Interviewer: This site mixes greasy side chains with charged ones, many of them acidic, so a binder has to cover hydrophobic surface without stranding polar groups. The target is a co-chaperone DjlA N-terminal domain-containing protein from Bacteroidales.

Target sequence: MTKEELYLKTIFCCIACDGDIATEEVDMVKDLCAKDNIFHDVDSEKYLNSWITEINEQGGMFLQSYLKELNSVDLNETEQLLIVSLAIKAIEADNRIEYAEVKFFKKIRSRLTISDEAILAEHPNKEDFLLPDINITEIPQWDDSTHFSQISIPVQSN

Starting minibinder: NRLERLIESYAGNSPHFRYMVYEYLEENYGYPEDEEEDFSEEFLESIVDDLYNEYMSVKEEFRAR

Structure prediction before any mutation:
């Protein structure tokens, strides 16, 4: 898995983790890929279509597989910051921040070694995403509490 | 929807507070997996109020670093 593929998959998991993908979220991904040089050589539409098929077949195991892939890739601090930035952007894109998205963000964050200070230097208004999980038991593995509906591929108009 | 209204009234669109409330209810009462059991509004409010006090404490500690 290339790092560019990992970055795109981070976004996809964040928008899909509540079991539904809206047309607006697909359009946001396409717009992000068009504007950001990181994704210049990435066929985002091909990856998204493939991952929709995979998550519909695998359910929550797709998300667990992503978290294992995140652990296996050697990321420096700049690359980890990019992961955090993309995750927050994806979670905030639909104007509603859902429990499943925040839960998934915390699983991503827990697998990264980048400091809160480095994140806040880039995102000074996002401290609430970084608050520690003190009152809740140790960070659990992704469980089956999220129920995936059959995710459909949003209709694209040319 | 009653729970979302309580969360918003205490901490608006806070990602962390929302996470704290749902995680607590899921871990201790099986919410939302038990959709057929209605929790009373008084019960939910007492939970949300207690968790809000903890949330404020966590924010104070975070900002003090």
């Amino acid at each position: 898995m290339t790092k560019e593929e990992l970055y795109l998959k981070t976004i996809f998991c964040c928008i899909a983790c509540d079991g539904d993908i809206a047309t607006e979220e697909v359009d946001m991904v396409k717009d992000l890929c068009a504007k950001d040089n990181i994704f210049h050589d990435v066929d985002s539409e091909k990856y998204l279509n493939s991952w929709i098929t995979e998550i519909n077949e695998q359910g929550g195991m797709f998300l667990q597989s992503y978290l294992k892939e995140l652990n296996s890739v050697d990321l420096n601090e700049t690359e980890q910051l990019l992961i955090v930035s993309l995750a927050i952007k994806a979670i905030e894109a639909d104007n509603r921040i859902e429990y499943a998205e925040v839960k998934f963000f915390k699983k991503i964050r827990s697998r990264l070694t980048i400091s809160d200070e480095a994140i806040l230097a880039e995102h000074p208004n996002k401290e609430d995403f970084l608050l520690p999980d003190i009152n809740i038991t140790e960070i659990p593995q992704w469980d089956d509490s999220t129920h995936f509906s059959q995710i459909s591929i949003p209709v694209q108009s040319n | 929807n009653r729970l979302e209204r309580l969360i918003e009234s205490y901490a608006g669109n806070s990602p962390h507070f929302r996470y704290m409330v749902y995680e607590y209810l899921e871990e201790n009462y099986g919410y939302p997996e038990d959709e057929e059991e209605d929790f009373s509004e008084e019960f939910l409010e007492s939970i949300v109020d207690d968790l809000y006090n903890e949330y404020m404490s966590v924010k104070e500690e975070f900002r003090a670093r």

How do we compare mutants?

Designer: All structures and binding outcomes here are computed, not measured. Each mutant is compared with the parent sequence, the best design so far. Positions up to 65 refer to the binder, and higher numbers to the target.

Interviewer: Take P to W at position 15 and Y to F at position 22, both in helix 2. P15 nestles against target I97, V102, D128 and F129, and Y22 against Y99. Does binding get worse or better?

Designer: Far worse, the prediction says. No reliable bound arrangement emerges. Tryptophan may be too bulky for the proline's place, though the two substitutions aren't separated.

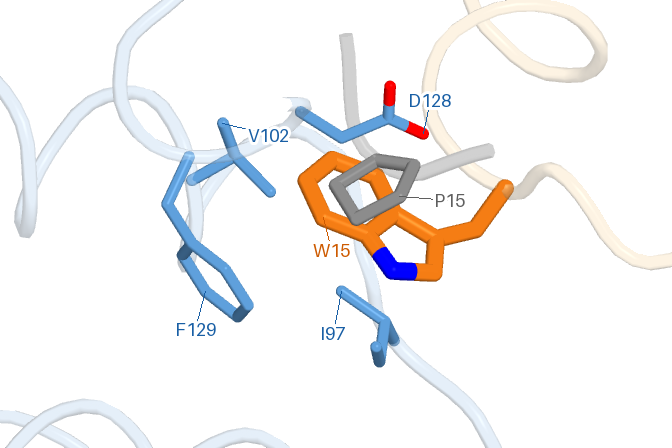
P to W at position 15, with the old side chain gray, the new one orange, and target I97, V102, D128 and F129 blue. Here and below, any dashes link polar atoms that lie close in one sampled model; a bond that most other predictions lack is treated as absent in the text.

Interviewer: Loop residue N13 grazes target I97, while R18 hydrogen-bonds to the I97 backbone and leans on E98. Does N to A at position 13, with R to Y at position 18, weaken the interaction?

Designer: Yes, it greatly weakens the predicted interaction. A13 still grazes I97, but Y18 finds no lasting contact. A rigid ring may fit this spot poorly.

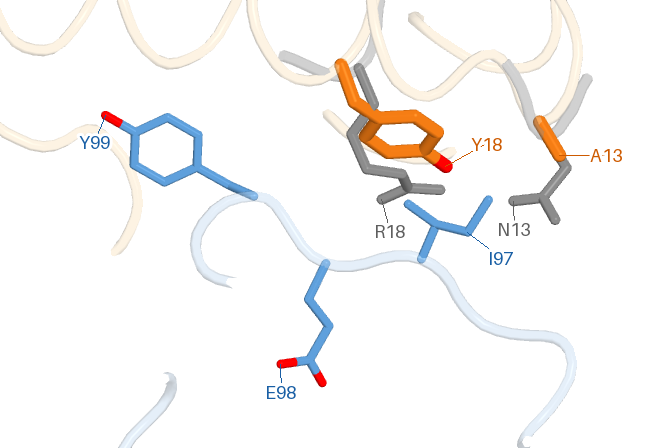
R to Y at position 18 and N to A at position 13, with target I97, E98 and Y99.

Interviewer: E23 and E26 both hydrogen-bond to target Y99, and E23 also rests against it. What's the verdict on E to R at positions 23 and 26?

Designer: Unfavorable: weaker predicted binding. The binder shifts, R23 meets target I134, and R26 has no steady partner. H16 also loses its hydrogen bonds to K106 and P132. Y99 probably prefers the carboxylates, which can accept a bond from its hydroxyl.

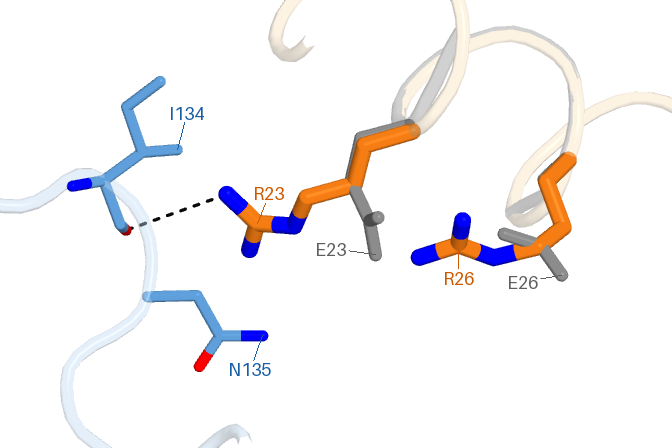
E to R at positions 23 and 26 near target I134 and N135, with the old binder laid onto the new pose.

Interviewer: Consider H to S at position 16, Y to H at position 22 and V to I at position 58. H16 hydrogen-bonds with target K106, D128 and P132 and touches L131. Y22 meets Y99, and V58, in helix 3, meets L131 and P132. Worse or better?

Designer: Better, by prediction, so this becomes the parent sequence. In a shifted pose, S16 hydrogen-bonds to the D128 backbone, H22 keeps Y99, and I58 touches P132 and I134. N13 gains a bond to the backbone of target N95, while Y19 loses D133. The small serine may let the helix settle more snugly, but no single substitution can take the credit.

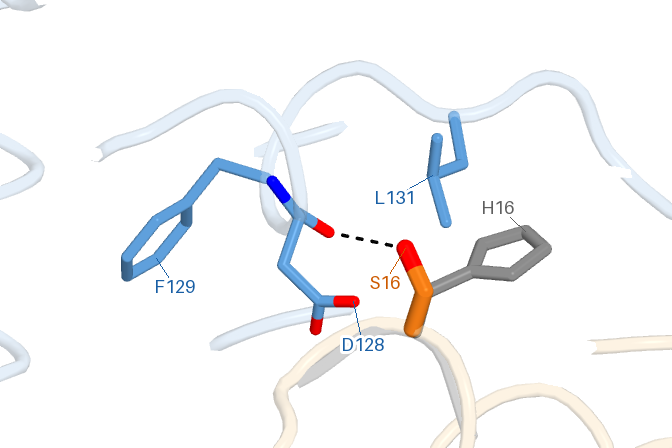
H to S at position 16 near target D128, F129 and L131, with the old binder laid onto the new pose.

Interviewer: In helix 3, K59 lies against target L131, and R63 forms a salt bridge with E127. Does K to G at position 59, with R to W at position 63, weaken the interaction?

Designer: Yes, the modelled interaction weakens severely, leaving no trustworthy pose. Glycine tends to destabilize helices, and tryptophan cannot make a salt bridge, so either could be responsible.

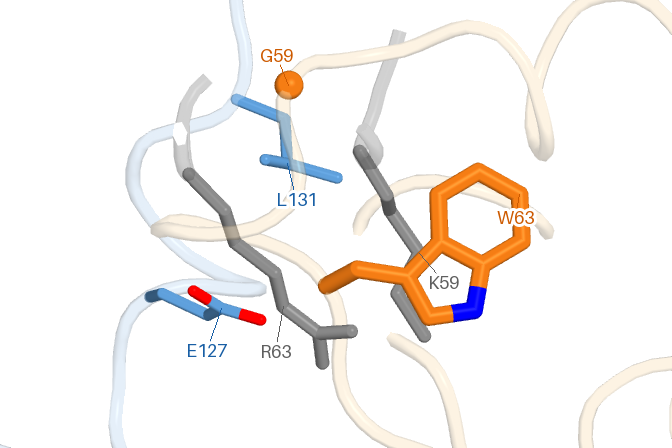
R to W at position 63 and K to G at position 59, laid onto the earlier pose beside target E127 and L131.

Interviewer: Now N to G at position 13, P to I at position 15 and F to N at position 62. N13 contacts target N95 and I97, P15 sits by V102 and F129, and F62 covers L120, E127, L130 and L131. What's the verdict?

Designer: Unfavorable: much weaker predicted binding. The binder's placement becomes uncertain. Asparagine probably covers those leucines poorly, though the other substitutions may matter as much.

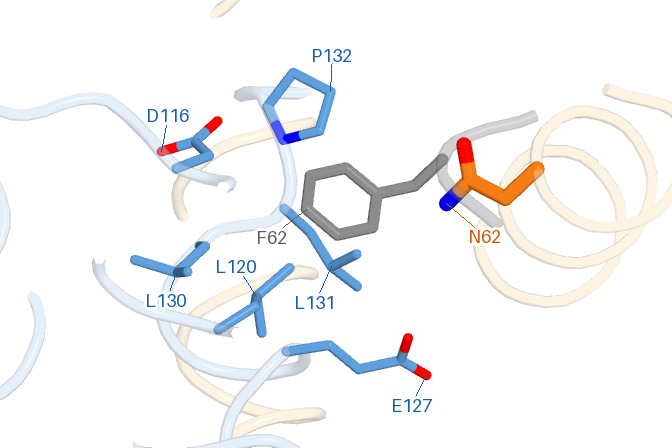
F to N at position 62, laid onto the earlier pose beside target L120, E127, L130 and L131.

Interviewer: What about P to I at position 15, Y to F at position 19 and E to A at position 23? P15 has those same neighbors, Y19 spans target Y99, V102, K103 and K106, and E23 bonds to Y99. Worse or better?

Designer: Much worse is the expectation, and no dependable complex appears. Alanine cannot keep the side-chain bond to Y99, and branched isoleucine may not fit where proline does. The value of Y19's hydroxyl stays unresolved.

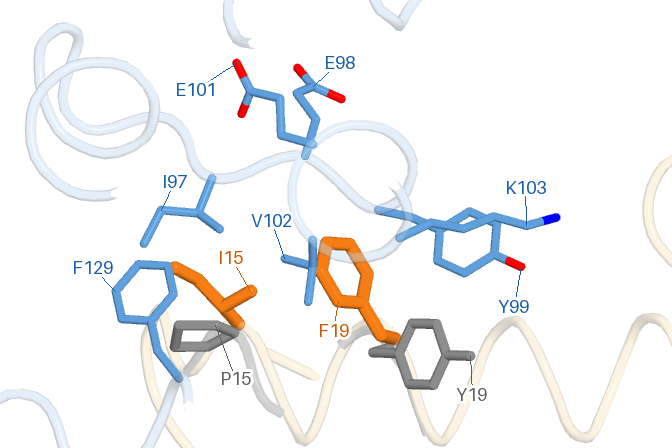
Y to F at position 19 and P to I at position 15, laid onto the earlier pose beside target I97, Y99, V102, K103 and F129.

Interviewer: Loop residue P32 has no steady target contact, and F62 lies on the leucine patch. Does P to T at position 32, with F to Y at position 62, weaken the interaction?

Designer: No, the predicted interaction tightens, and both enter the parent sequence. Y62 hydrogen-bonds to target D116 while touching L120, L131 and P132. T32 still has no partner, so tyrosine is the likelier contributor: its ring covers hydrophobic surface while its hydroxyl reaches an acid.

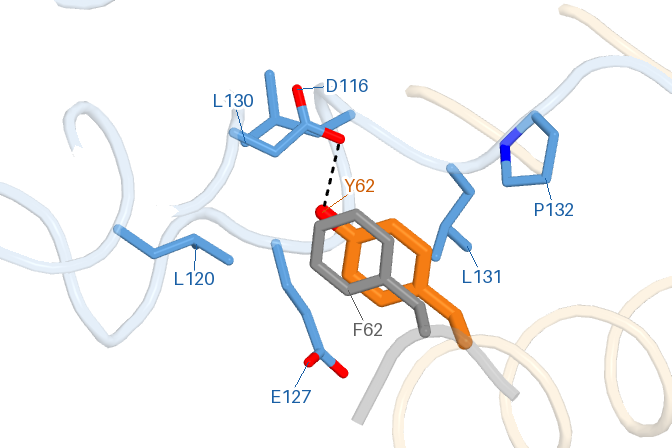
F to Y at position 62, with target D116, L120, L131 and P132.

Interviewer: What's the verdict on P to I at position 15 with S to H at position 16? P15 sits among target I97, V102, D128 and F129, while S16 bonds to D128 and touches L131.

Designer: Unfavorable: far weaker computed binding, without a convincing pose. The starting design docks with histidine at 16, which makes the loss of proline the stronger suspect.

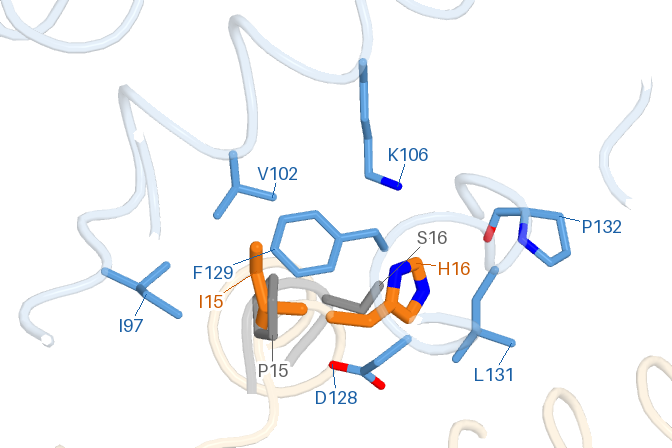
S to H at position 16 and P to I at position 15, with target I97, V102, D128, F129 and L131.

Interviewer: Take P to F at position 15, in that same cluster, and H to N at position 22, where histidine touches target Y99. Does binding get worse or better?

Designer: Far worse, as modelled. Again the binder has no clear placement. Proline is compact and suits the start of a helix, and phenylalanine may disturb both the fit and the backbone shape.

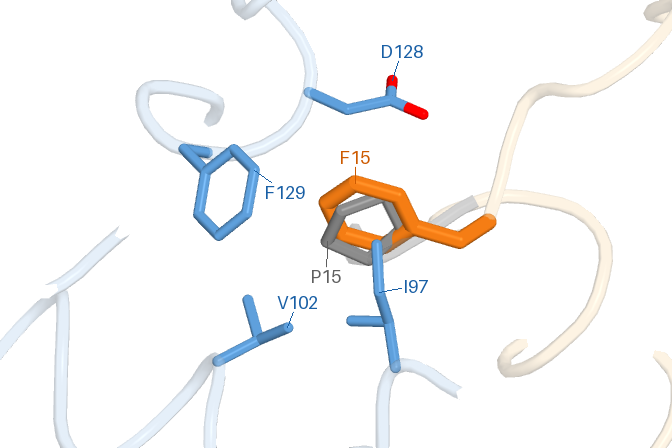
P to F at position 15, with target I97, V102, D128 and F129.

Interviewer: R18 bonds to the backbone of target I97 and lies along E98 and Y99, while M20 touches I134. Does R to Y at position 18, with M to V at position 20, weaken the interaction?

Designer: Yes, predicted binding falls sharply. V20 keeps I134, but Y18 only brushes Y99, and binder Y55 loses its packing against D128. Both mutants carrying Y18 fare badly, which suggests the ring is a poor match here.

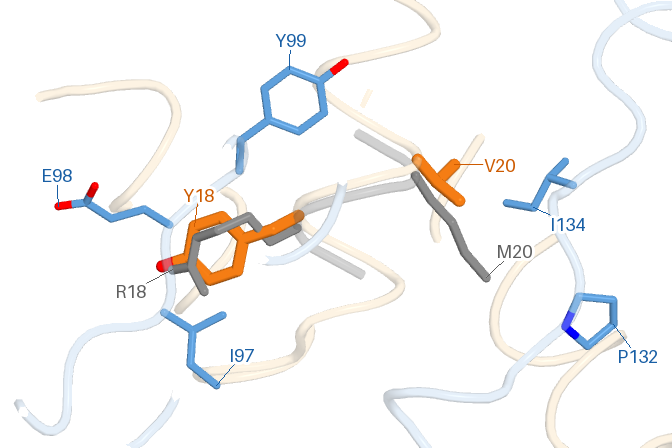
R to Y at position 18 and M to V at position 20, with target I97, E98, Y99 and I134.

Interviewer: In helix 3, D50 has no stable target contact, and L51 just skims I134. What's the verdict on D to F at position 50 with L to I at position 51?

Designer: Favorable: stronger predicted binding, and both join the parent sequence. F50 reaches target I139 and P140, while I51 still only skims I134. The gain plausibly comes from burying more hydrophobic surface under the ring.

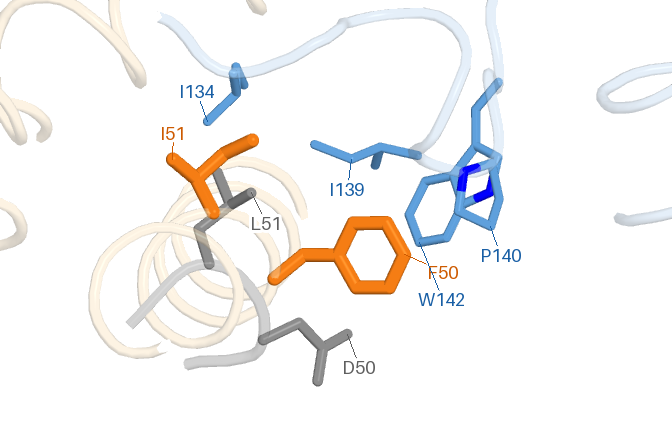
D to F at position 50 and L to I at position 51, with target I134, I139, P140 and W142.

Interviewer: Neither E4, in helix 1, nor S46, in helix 3, steadily touches the target. Is binding worse or better with E to S at position 4 and S to F at position 46?

Designer: Most likely neither, by prediction, so the parent sequence stays. S4 hydrogen-bonds to target R96 and F46 meets W142, but these contacts bring no evident benefit.

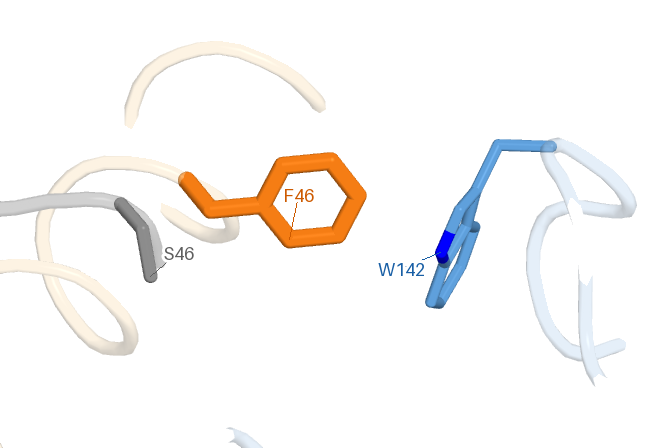
S to F at position 46, with target W142.

Interviewer: Consider S to H at position 14, P to K at position 15 and E to W at position 23. S14 hydrogen-bonds to target D128, P15 occupies its largely hydrophobic niche, and E23 bonds to Y99 and pairs with K103. Do these weaken the interaction?

Designer: Yes, the computed interaction is far weaker, and no credible pose remains. Putting a charge among greasy residues while disturbing polar contacts on either side could explain it.

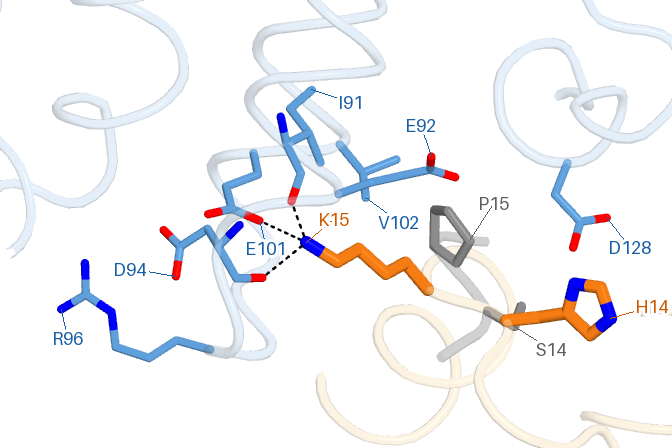
P to K at position 15 and S to H at position 14, with target residues including R96, E101, V102 and D128.

Interviewer: What's the verdict on R to I at position 18 with S to F at position 46? R18 contacts target I97, E98 and Y99, and S46 has no regular partner.

Designer: Indifferent: no real predicted change, so neither is kept. I18 rests against I97 and Y99, and F46 against P140, Q141 and W142. Binder Y24 gains contacts with E138 and P140. Arginine's hydrogen bond thus looks replaceable, although the added contacts may be masking a cost.

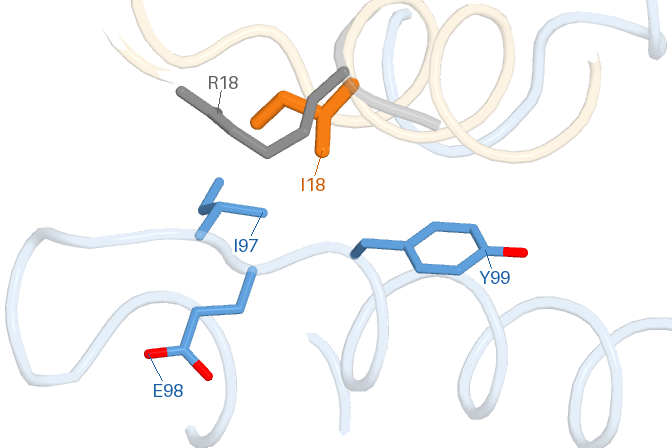
R to I at position 18, with target I97, E98 and Y99.

Interviewer: Y24 touches target I136 and I139, and K59 touches L131. Is binding worse or better with Y to F at position 24 and K to R at position 59?

Designer: Neither, as far as the prediction shows, and the parent sequence stands. F24 keeps I136 but not I139, and R59 still lies against L131. These conservative substitutions seem to preserve enough packing.

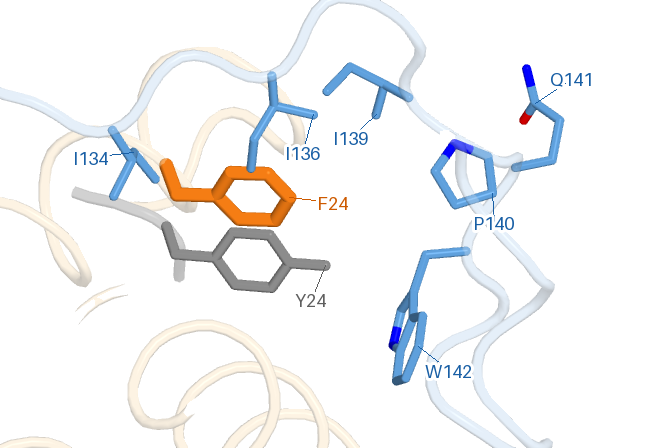
Y to F at position 24, with target I134, I136, I139 and P140.

Interviewer: Which design comes out best overall?

Designer: The one carrying S16, H22, T32, F50, I51, I58 and Y62. It is predicted to bind far better than the start, with a confidently modelled interface.

Its sequence is: NRLERLIESYAGNSPSFRYMVHEYLEENYGYTEDEEEDFSEEFLESIVDFIYNEYMSIKEEYRAR

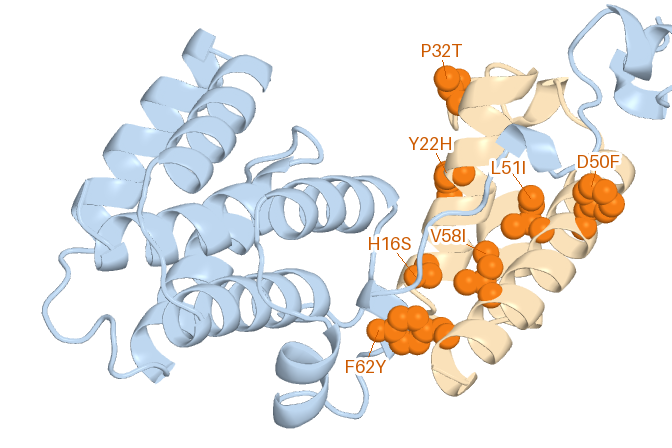
The whole final complex, with the target pale blue, the binder pale orange, and side chains that differ from the start as orange spheres.

Interviewer: So what does this target want from a binder?

Designer: The predictions favor a compact start to helix 2, with proline at 15 against target I97, V102 and F129, and serines at 14 and 16 bonding to D128. Further along, they favor Y19 across Y99 and V102, an acid at 23 for Y99 and K103, and a side chain at 18 that stays in contact with I97, as arginine does.

On helix 3, they favor an aromatic at 50 for target I139 and P140, a hydrophobe at 58 for P132 and I134, and tyrosine at 62 to cover leucines and reach D116. The best design also keeps Y55 bonded to D128, with R63 and R65 paired to nearby acids.

They argue against larger residues at 15, tyrosine at 18, arginines at 23 and 26, and glycine at 59 combined with tryptophan at 63. Extra contacts from positions 4 and 46 offer no clear gain. Because every mutant combines substitutions, each preference at a single position remains an inference.